# Editing a nanobody against a Raoultibacter MarR regulator

The target is a MarR family winged helix-turn-helix transcriptional regulator from Raoultibacter, possibly one domain of it: MHEAMKACLDIKKETDTLLRSEYGQLTARQYLILAAISEHGESASLTEVARDNRLSTQAARTFVNRLEERGYLTVVGSQTGDKRKIVIRLTEAGEGIVSACPESHLDIDHKLVREQLNAVMANADRFFEAWACSSR

The starting binder is a 113-residue nanobody: EVQLVESGGGVVQPGGSLRLSCVASRISLSTNRMAWYRQTPGNQRDWLATIRSSGRTFYADSVKGRFTVSRDNAKNTVYLQMNSLRPEDTALYYCRDFYNGYWGQGTLVTVSS

This is the structural model for those sequences.
């Protein structure tokens, strides 16, 4: 458990360092939110963003609002008359972030890497739950 | 074996135009996010333009208004139309398939008088 947690935190730290060196002061969470949106067709719903990133809808909205303020995405009504359906699209700046190649030798399947990171985080959550139950 | 092959590079004078092509074998590009990049010696590859499966396009500031990305699904080909070329556009140009992560081998563009 402790080593799995450390590995997850080390991966996050290295990702944050890489993103900072390439795209300004983006955190790993901020990058992953943009990347998840980029994998949808024309746009993503707030619910999809929350699910893809394992966030509550409220937390996802906070991240989306901040990224909109920074110019990486726009929040648009998905349907006339239904303001509860939030539609999110990348700007050209956001597309540039998710399309960038940080190093010429980083020929990595980003979809596979994201799937592995999500699996690691899910396993860490399961270990924390089991540990909390056993500590009684 | 999946291949992306760029072509259409060459030598052109400043202010000139070129159209690059990226043809895929063994995969369909019609559903893929595709992009163009360029690279100069000793530097990282720079993103230039993206076309999504929907046809929506995106451009880096350095090429917006001069370059146009397009797609012909019947020919399984993505294009980069480059106009008003400048000496600083001299580079090796690559296409990339984001769905599978493949790169082409590149086509050289030289802009010089």
């Amino acid at each position: 458990m402790h080593e799995a947690m450390k590995a997850c935190l080390d991966i996050k730290k290295e990702t944050d360092t890489l993103l900072r060196s390439e795209y300004g002061q983006l955190t790993a969470r901020q990058y992953l939110i943009l990347a998840a949106i980029s994998e949808h067709g024309e746009s993503a719903s707030l619910t999809e963003v929350a699910r893809d990133n394992r966030l509550s809808t409220q937390a996802a909205r906070t991240f989306v609002n901040r990224l909109e303020e920074r110019g990486y995405l726009t929040v648009v009504g998905s349907q006339t008359g239904d303001k509860r359906k939030i539609v999110i699209r990348l700007t050209e700046a956001g597309e540039g972030i998710v399309s960038a190649c940080p190093e010429s030798h980083l020929d990595i399947d980003h979809k596979l890497v994201r799937e592995q990171l999500n699996a690691v985080m899910a396993n860490a959550d399961r270990f924390f739950e089991a540990w909390a139950c056993s500590s009684r | 074996e999946v291949q992306l092959v760029e072509s259409g590079g060459g030598v052109v004078q400043p202010g000139g135009s070129l159209r690059l092509s990226c043809v895929a074998s063994r995969i369909s590009l019609s559903t893929n996010r595709m992009a163009w990049y360029r690279q100069t010696p000793g530097n990282q590859r720079d993103w230039l333009a993206t076309i999504r499966s929907s046809g929506r396009t995106f451009y880096a500031d350095s090429v917006k208004g001069r370059f146009t990305v397009s797609r012909d699904n019947a020919k399984n080909t993505v294009y980069l139309q480059m106009n008003s070329l400048r000496p600083e556009d001299t580079a090796l140009y690559y296409c990339r398939d984001f769905y599978n992560g493949y790169w082409g081998q590149g086509t050289l563009v030289t802009v010089s008088s």

Residues are numbered sequentially along each chain, without an antibody numbering scheme. Every structure and binding outcome here is computed, and none is measured.

The site includes the target's helical Ser38, Glu92, Glu95, Gly96 and Ser99, strand residues Arg89 and Leu90, and loop residues Glu42, Thr91 and Cys101. The nanobody meets it with both CDR loops and framework. Each design edits the best nanobody so far, called the reference, and is compared with it.

## Around target Glu95 and Glu92

Design 1 is p.Arg33Asn/p.Arg56Asn/p.Tyr99Leu. In CDR1, Arg33 forms a hydrogen bond with target Ser38 and a salt bridge with Glu95. In CDR2, Arg56 bonds to the backbone of target Leu90, close to the like charge of Arg89. CDR3's Tyr99 has no steady contact. The design comes out behind in the prediction and cannot be placed reliably. Losing the arginines' bonds is a plausible cause, but the edits cannot be separated.

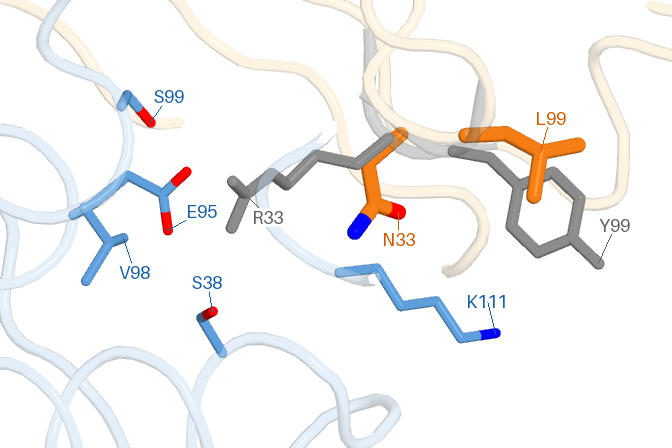
Edits p.Arg33Asn/p.Tyr99Leu, overlaid on the reference pose near target Ser38, Glu95 and Ser99, with old side chains gray, new ones orange and target residues blue. Only one of the repeated predictions is pictured each time, with dashes for its possible hydrogen bonds; a bond that most other predictions lack is treated as absent in the text.

Design 2, p.Thr50Tyr, replaces a CDR2 threonine that rests against target Glu95 and hydrogen-bonds to it. Predicted binding is weaker, and the pose is uncertain. Tyrosine keeps a hydroxyl but carries it on a long ring, which probably crowds this spot.

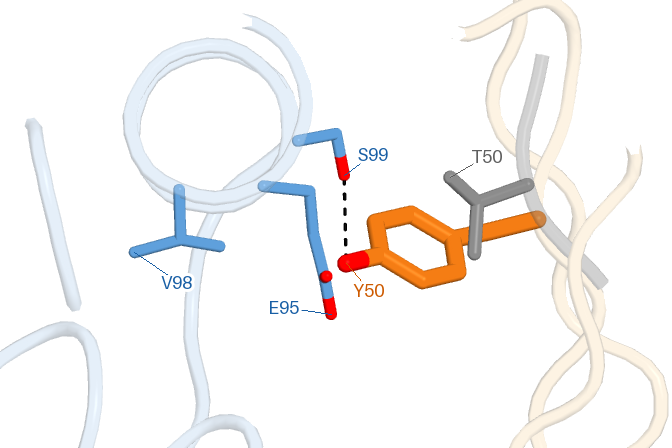
Edit p.Thr50Tyr beside target Glu95, Val98 and Ser99.

Design 3 carries p.Phe58Leu/p.Tyr59Phe in CDR2. Phe58 lies against target Thr91, Glu92 and Glu95, while Tyr59 bonds to Glu92 through its own backbone. The predicted effect is positive, and both edits enter the reference. Leu58 touches just the two target glutamates, and Phe59 keeps the backbone bond. Leucine may fit their aliphatic stems better, though this pair cannot show which edit helps.

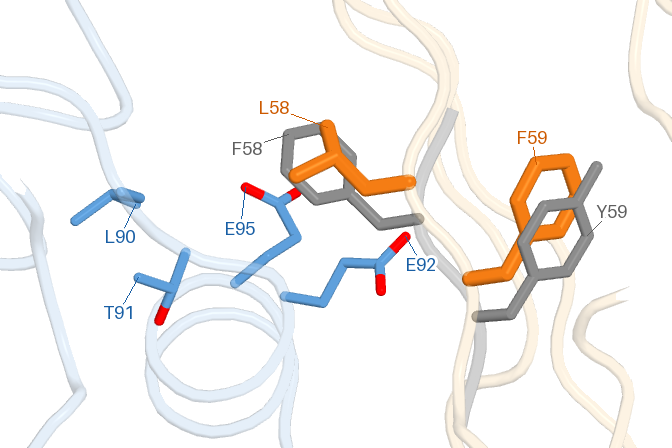
Edits p.Phe58Leu/p.Tyr59Phe with target Thr91, Glu92 and Glu95.

## The flanks at target Ser99 and Glu92

In design 4, p.Phe98Ile changes a CDR3 ring that sits against target Ser99. Predicted binding is much weaker, with no dependable pose. Isoleucine is also hydrophobic, so shape is the likelier problem: it is shorter and branches right beside the backbone.

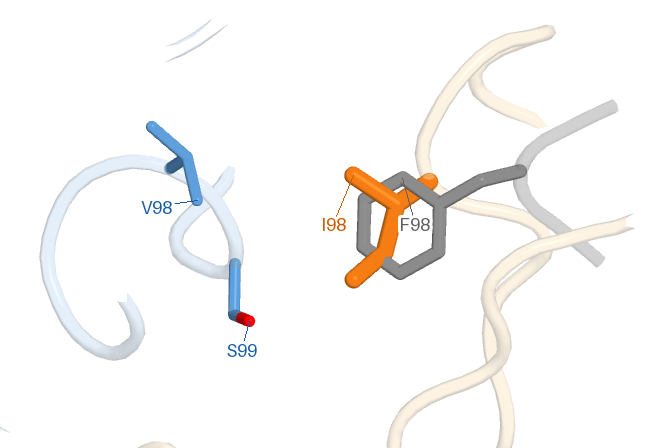
Edit p.Phe98Ile near target Val98 and Ser99.

Design 5, p.Phe59Ile, alters the residue whose backbone bonds to target Glu92. It falls behind in the prediction, and its placement is unclear. Isoleucine has the same backbone groups, so the contacts do not explain this. The ring may support the nanobody's local structure.

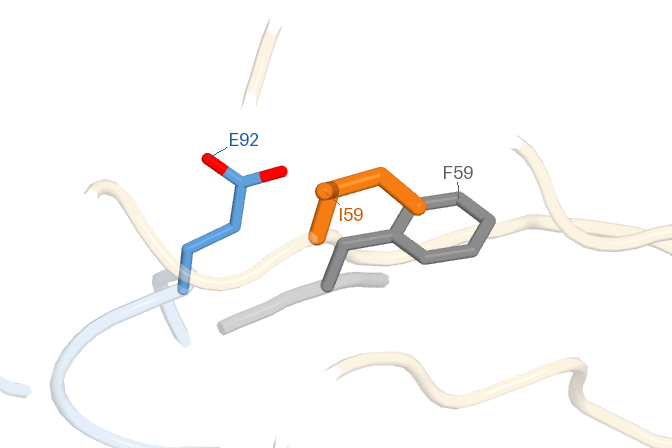
Edit p.Phe59Ile next to target Glu92.

## The nanobody's arginines and their neighbors

Design 6 combines p.Arg33Ser/p.Arg56Tyr/p.Arg96Thr. In the current reference, Arg33 bonds to target Ser38, Ser99 and Glu95. Arg56 lies along target Arg89 and bonds to the Leu90 backbone, and CDR3's Arg96 only grazes target Ser99 and His110. The predicted effect is strongly negative, and no trustworthy pose emerges. Removing three positive charges may be costly opposite a glutamate-rich site, but no single edit can be blamed yet.

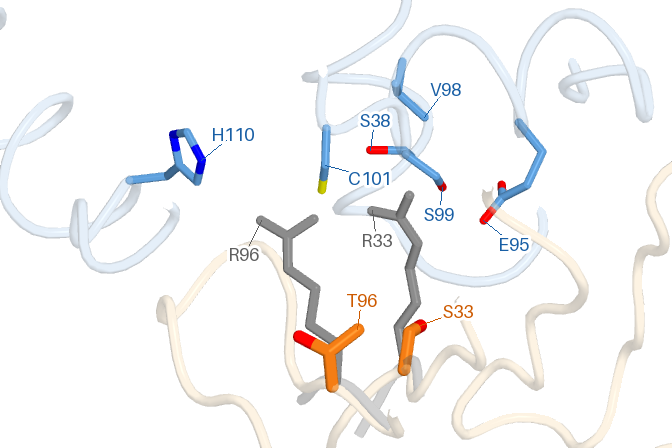
Edits p.Arg33Ser/p.Arg96Thr, overlaid on the reference pose near target Ser38, Glu95, Ser99 and His110.

Design 7 makes p.Arg56Tyr alone, replacing the arginine that contacts target Arg89 and Leu90. It comes out far behind in the prediction, without a settled pose. This edit is thus damaging by itself. The arginine's bond to the target backbone apparently outweighs any repulsion from target Arg89.

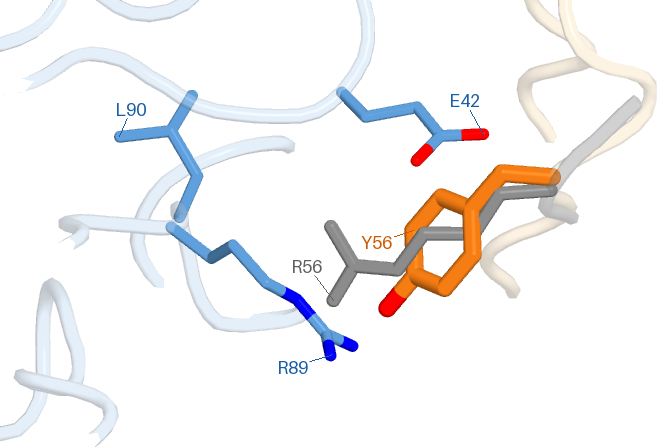
Edit p.Arg56Tyr, overlaid on the reference pose by target Glu42, Arg89 and Leu90.

Design 8 is p.Arg52Gln. This CDR2 arginine touches target Ser38, bonds to the backbones of Ser38 and Gly41, and forms a salt bridge with Glu95. Predicted binding is about unchanged, and the reference stays. Gln52 gives up those contacts and leans on target Glu42, while nanobody Arg33 loses its bond to target Ser38. The salt bridge from position 52 seems dispensable, perhaps because Arg33 also pairs with that glutamate.

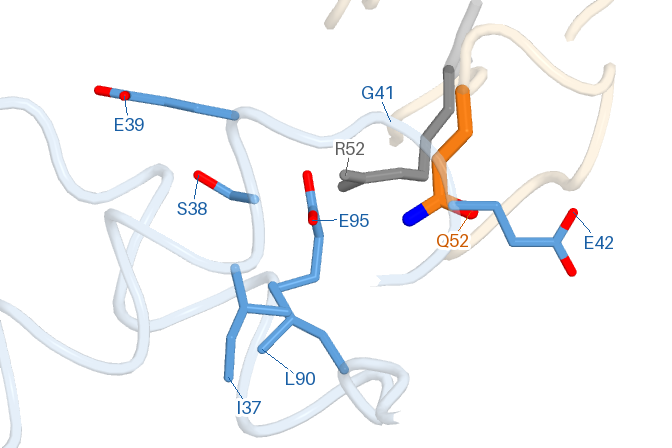
Edit p.Arg52Gln among target Ser38, Gly41, Glu42 and Glu95.

Design 9, p.Arg56Trp, again replaces the partner of target Arg89 and Leu90. Binding is predicted to be far weaker, and the complex is poorly defined. Aromatic rings can stack against arginine, but both tried here lose, suggesting a need for a long, flexible hydrogen-bond donor.

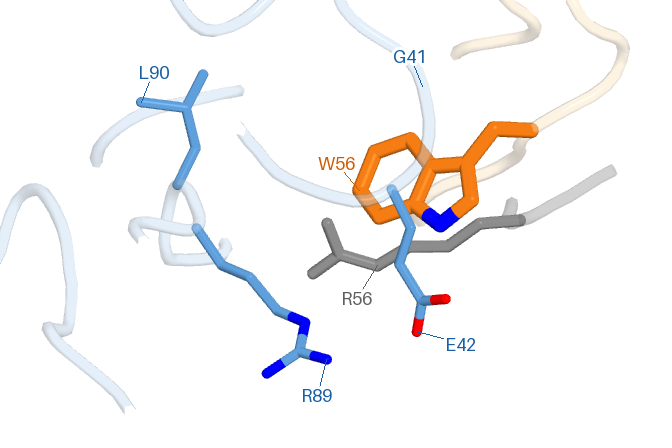
Edit p.Arg56Trp near target Glu42, Arg89 and Leu90.

Design 10 joins p.Thr50Phe/p.Arg52Ala/p.Phe59Ile. Thr50 and Arg52 both engage target Glu95, Arg52 also reaches the backbones of target Ser38 and Gly41, and Phe59's backbone bonds to target Glu92. The predicted effect is heavily negative, leaving no credible pose. Ile59 and a ring at nanobody position 50 have each lost before, so this says little about Ala52.

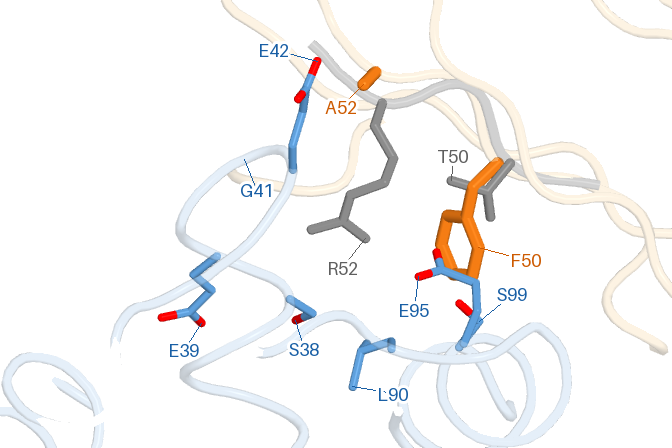
Edits p.Thr50Phe/p.Arg52Ala, overlaid on the reference pose near target Ser38, Gly41 and Glu95.

Design 11 introduces p.Ser54Glu/p.Arg96Ser/p.Tyr99Ile. CDR2's Ser54 touches and hydrogen-bonds to target Glu42, Arg96 brushes target Ser99 and His110, and Tyr99 has no lasting partner. The design trails far behind in the prediction, with its position unresolved. Repulsion between the new Glu54 and target Glu42 is a reasonable suspect, though the other edits may contribute.

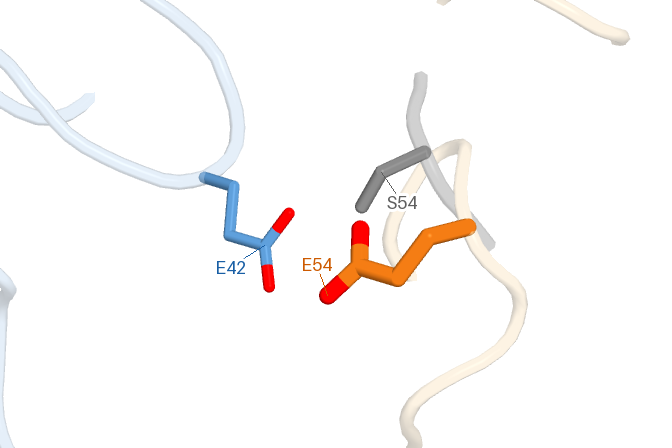
Edit p.Ser54Glu facing target Glu42.

Design 12, p.Arg33Gln, singles out the arginine linking target Ser38, Glu95 and Ser99. Predicted binding weakens sharply, and the pose is unreliable. Glutamine can donate hydrogen bonds but is shorter and neutral. Reach and positive charge probably matter here, consistent with the losses of the designs containing Asn33 and Ser33.

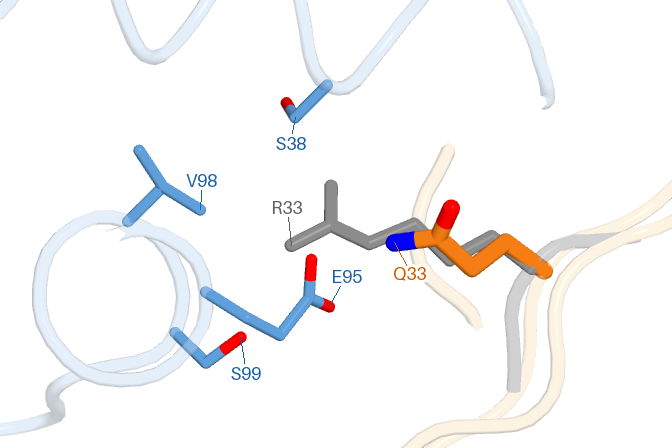
Edit p.Arg33Gln, overlaid on the reference pose by target Ser38, Glu95 and Ser99.

## Across the site, from target Ser99 to Glu42 and Glu92

Design 13, p.Phe98Met, returns to the ring against target Ser99. It comes out ahead in the prediction and becomes the reference. Met98 keeps the same contact. Like phenylalanine and unlike isoleucine, methionine is unbranched at its first side-chain carbon, and its flexibility may allow a closer fit.

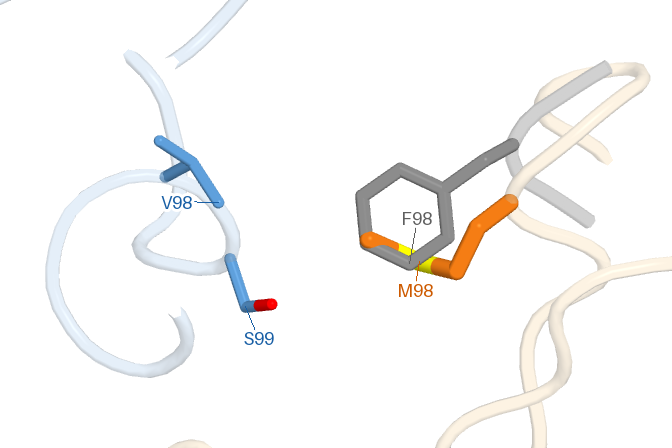
Edit p.Phe98Met beside target Val98 and Ser99.

Design 14 is p.Arg52Tyr. Arg52 now bonds to the backbones of target Ser38, His40 and Gly41 and pairs with Glu95. Predicted binding is stronger, so the edit is kept. Tyr52 lies against target Gly41 and Glu42 and hydrogen-bonds to Glu95. As the glutamine suggested, charge seems optional here. Tyrosine's advantage may be that it covers the target loop while still reaching the glutamate.

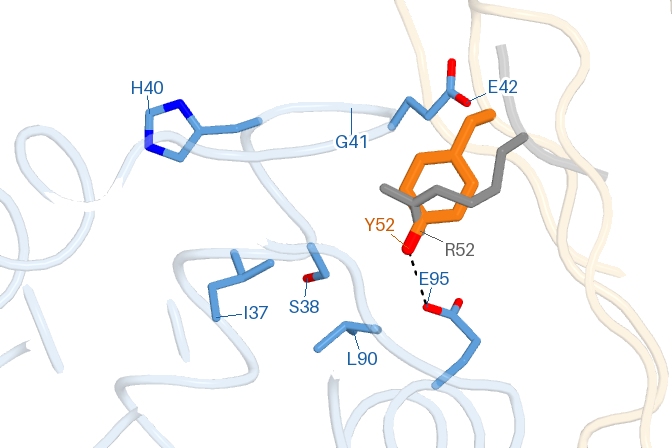
Edit p.Arg52Tyr among target Ser38, Gly41, Glu42 and Glu95.

Design 15 brings p.Asn32Leu/p.Ser54Ala/p.Tyr99Asn. Ser54 hydrogen-bonds to target Glu42, whereas CDR1's Asn32 and CDR3's Tyr99 have no steady contacts. The predicted effect is positive, and all three edits carry forward. Ala54 nestles against target Glu42 without the hydrogen bond, and Leu32 and Asn99 still lack stable partners. The contacts do not explain the gain, and no edit can be credited alone.

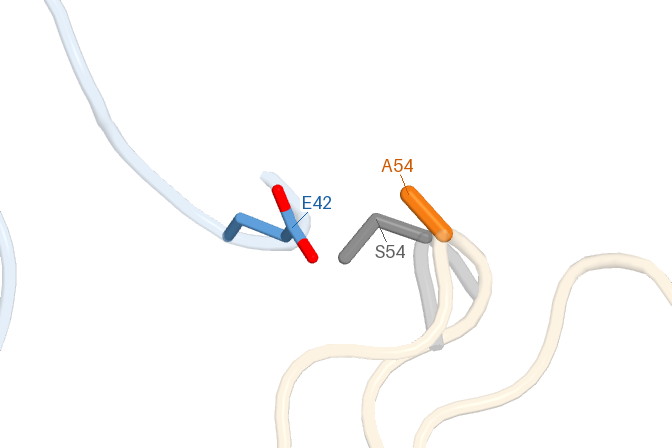
Edit p.Ser54Ala next to target Glu42.

Design 16, p.Phe59Tyr, restores the original residue at the backbone bond to target Glu92. The predicted effect is neutral, so the reference keeps Phe59. The bond persists, and either ring seems to serve where isoleucine does not. This suggests that Leu58 drove the gain in design 3, although the background has since changed.

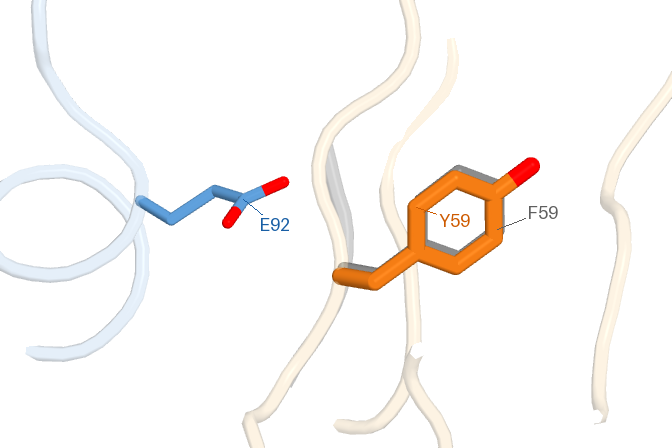
Edit p.Phe59Tyr beside target Glu92.

## The assembled interface

The best overall is design 15: EVQLVESGGGVVQPGGSLRLSCVASRISLSTLRMAWYRQTPGNQRDWLATIYSAGRTLFADSVKGRFTVSRDNAKNTVYLQMNSLRPEDTALYYCRDMNNGYWGQGTLVTVSS

It carries p.Asn32Leu/p.Arg52Tyr/p.Ser54Ala/p.Phe58Leu/p.Tyr59Phe/p.Phe98Met/p.Tyr99Asn. It comes out far ahead of the start in the prediction, though its modelled interface is only moderately certain.

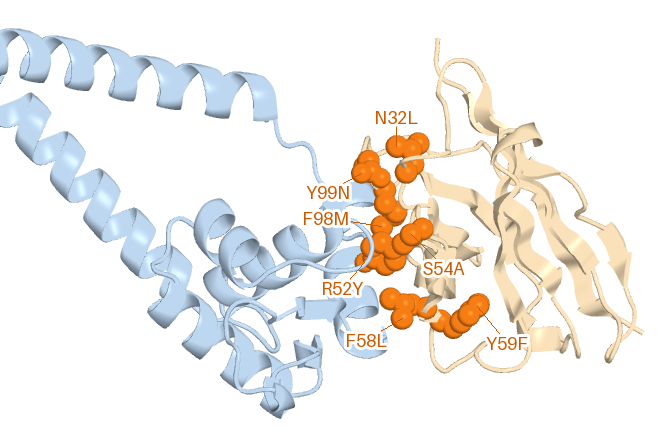
The whole final complex, with the target pale blue, the nanobody pale orange and side chains that differ from the start as orange spheres.

The predictions favor a nanobody that surrounds target Glu95 with a charged Arg33, a small polar Thr50 and a hydrogen-bonding Tyr52. They also favor Arg56 at the target Leu90 backbone, despite the nearby like charge. Along the target helix, the preferred nanobody residues are a flexible methionine at 98, an aromatic ring at 59 and probably leucine at 58. A small neutral residue at 54 appears to suit target Glu42.

The nanobody framework supplies further contacts that no design tests: Tyr37 with target Ser99, Trp47 with target Glu95, Gly96 and Ser99, Lys64 with target Glu92, and Trp103 with target Cys101.

On the nanobody, the predictions argue against a shorter neutral residue at 33, rings at 50 or 56, isoleucine at 59 or 98 and, more tentatively, a negative charge at 54.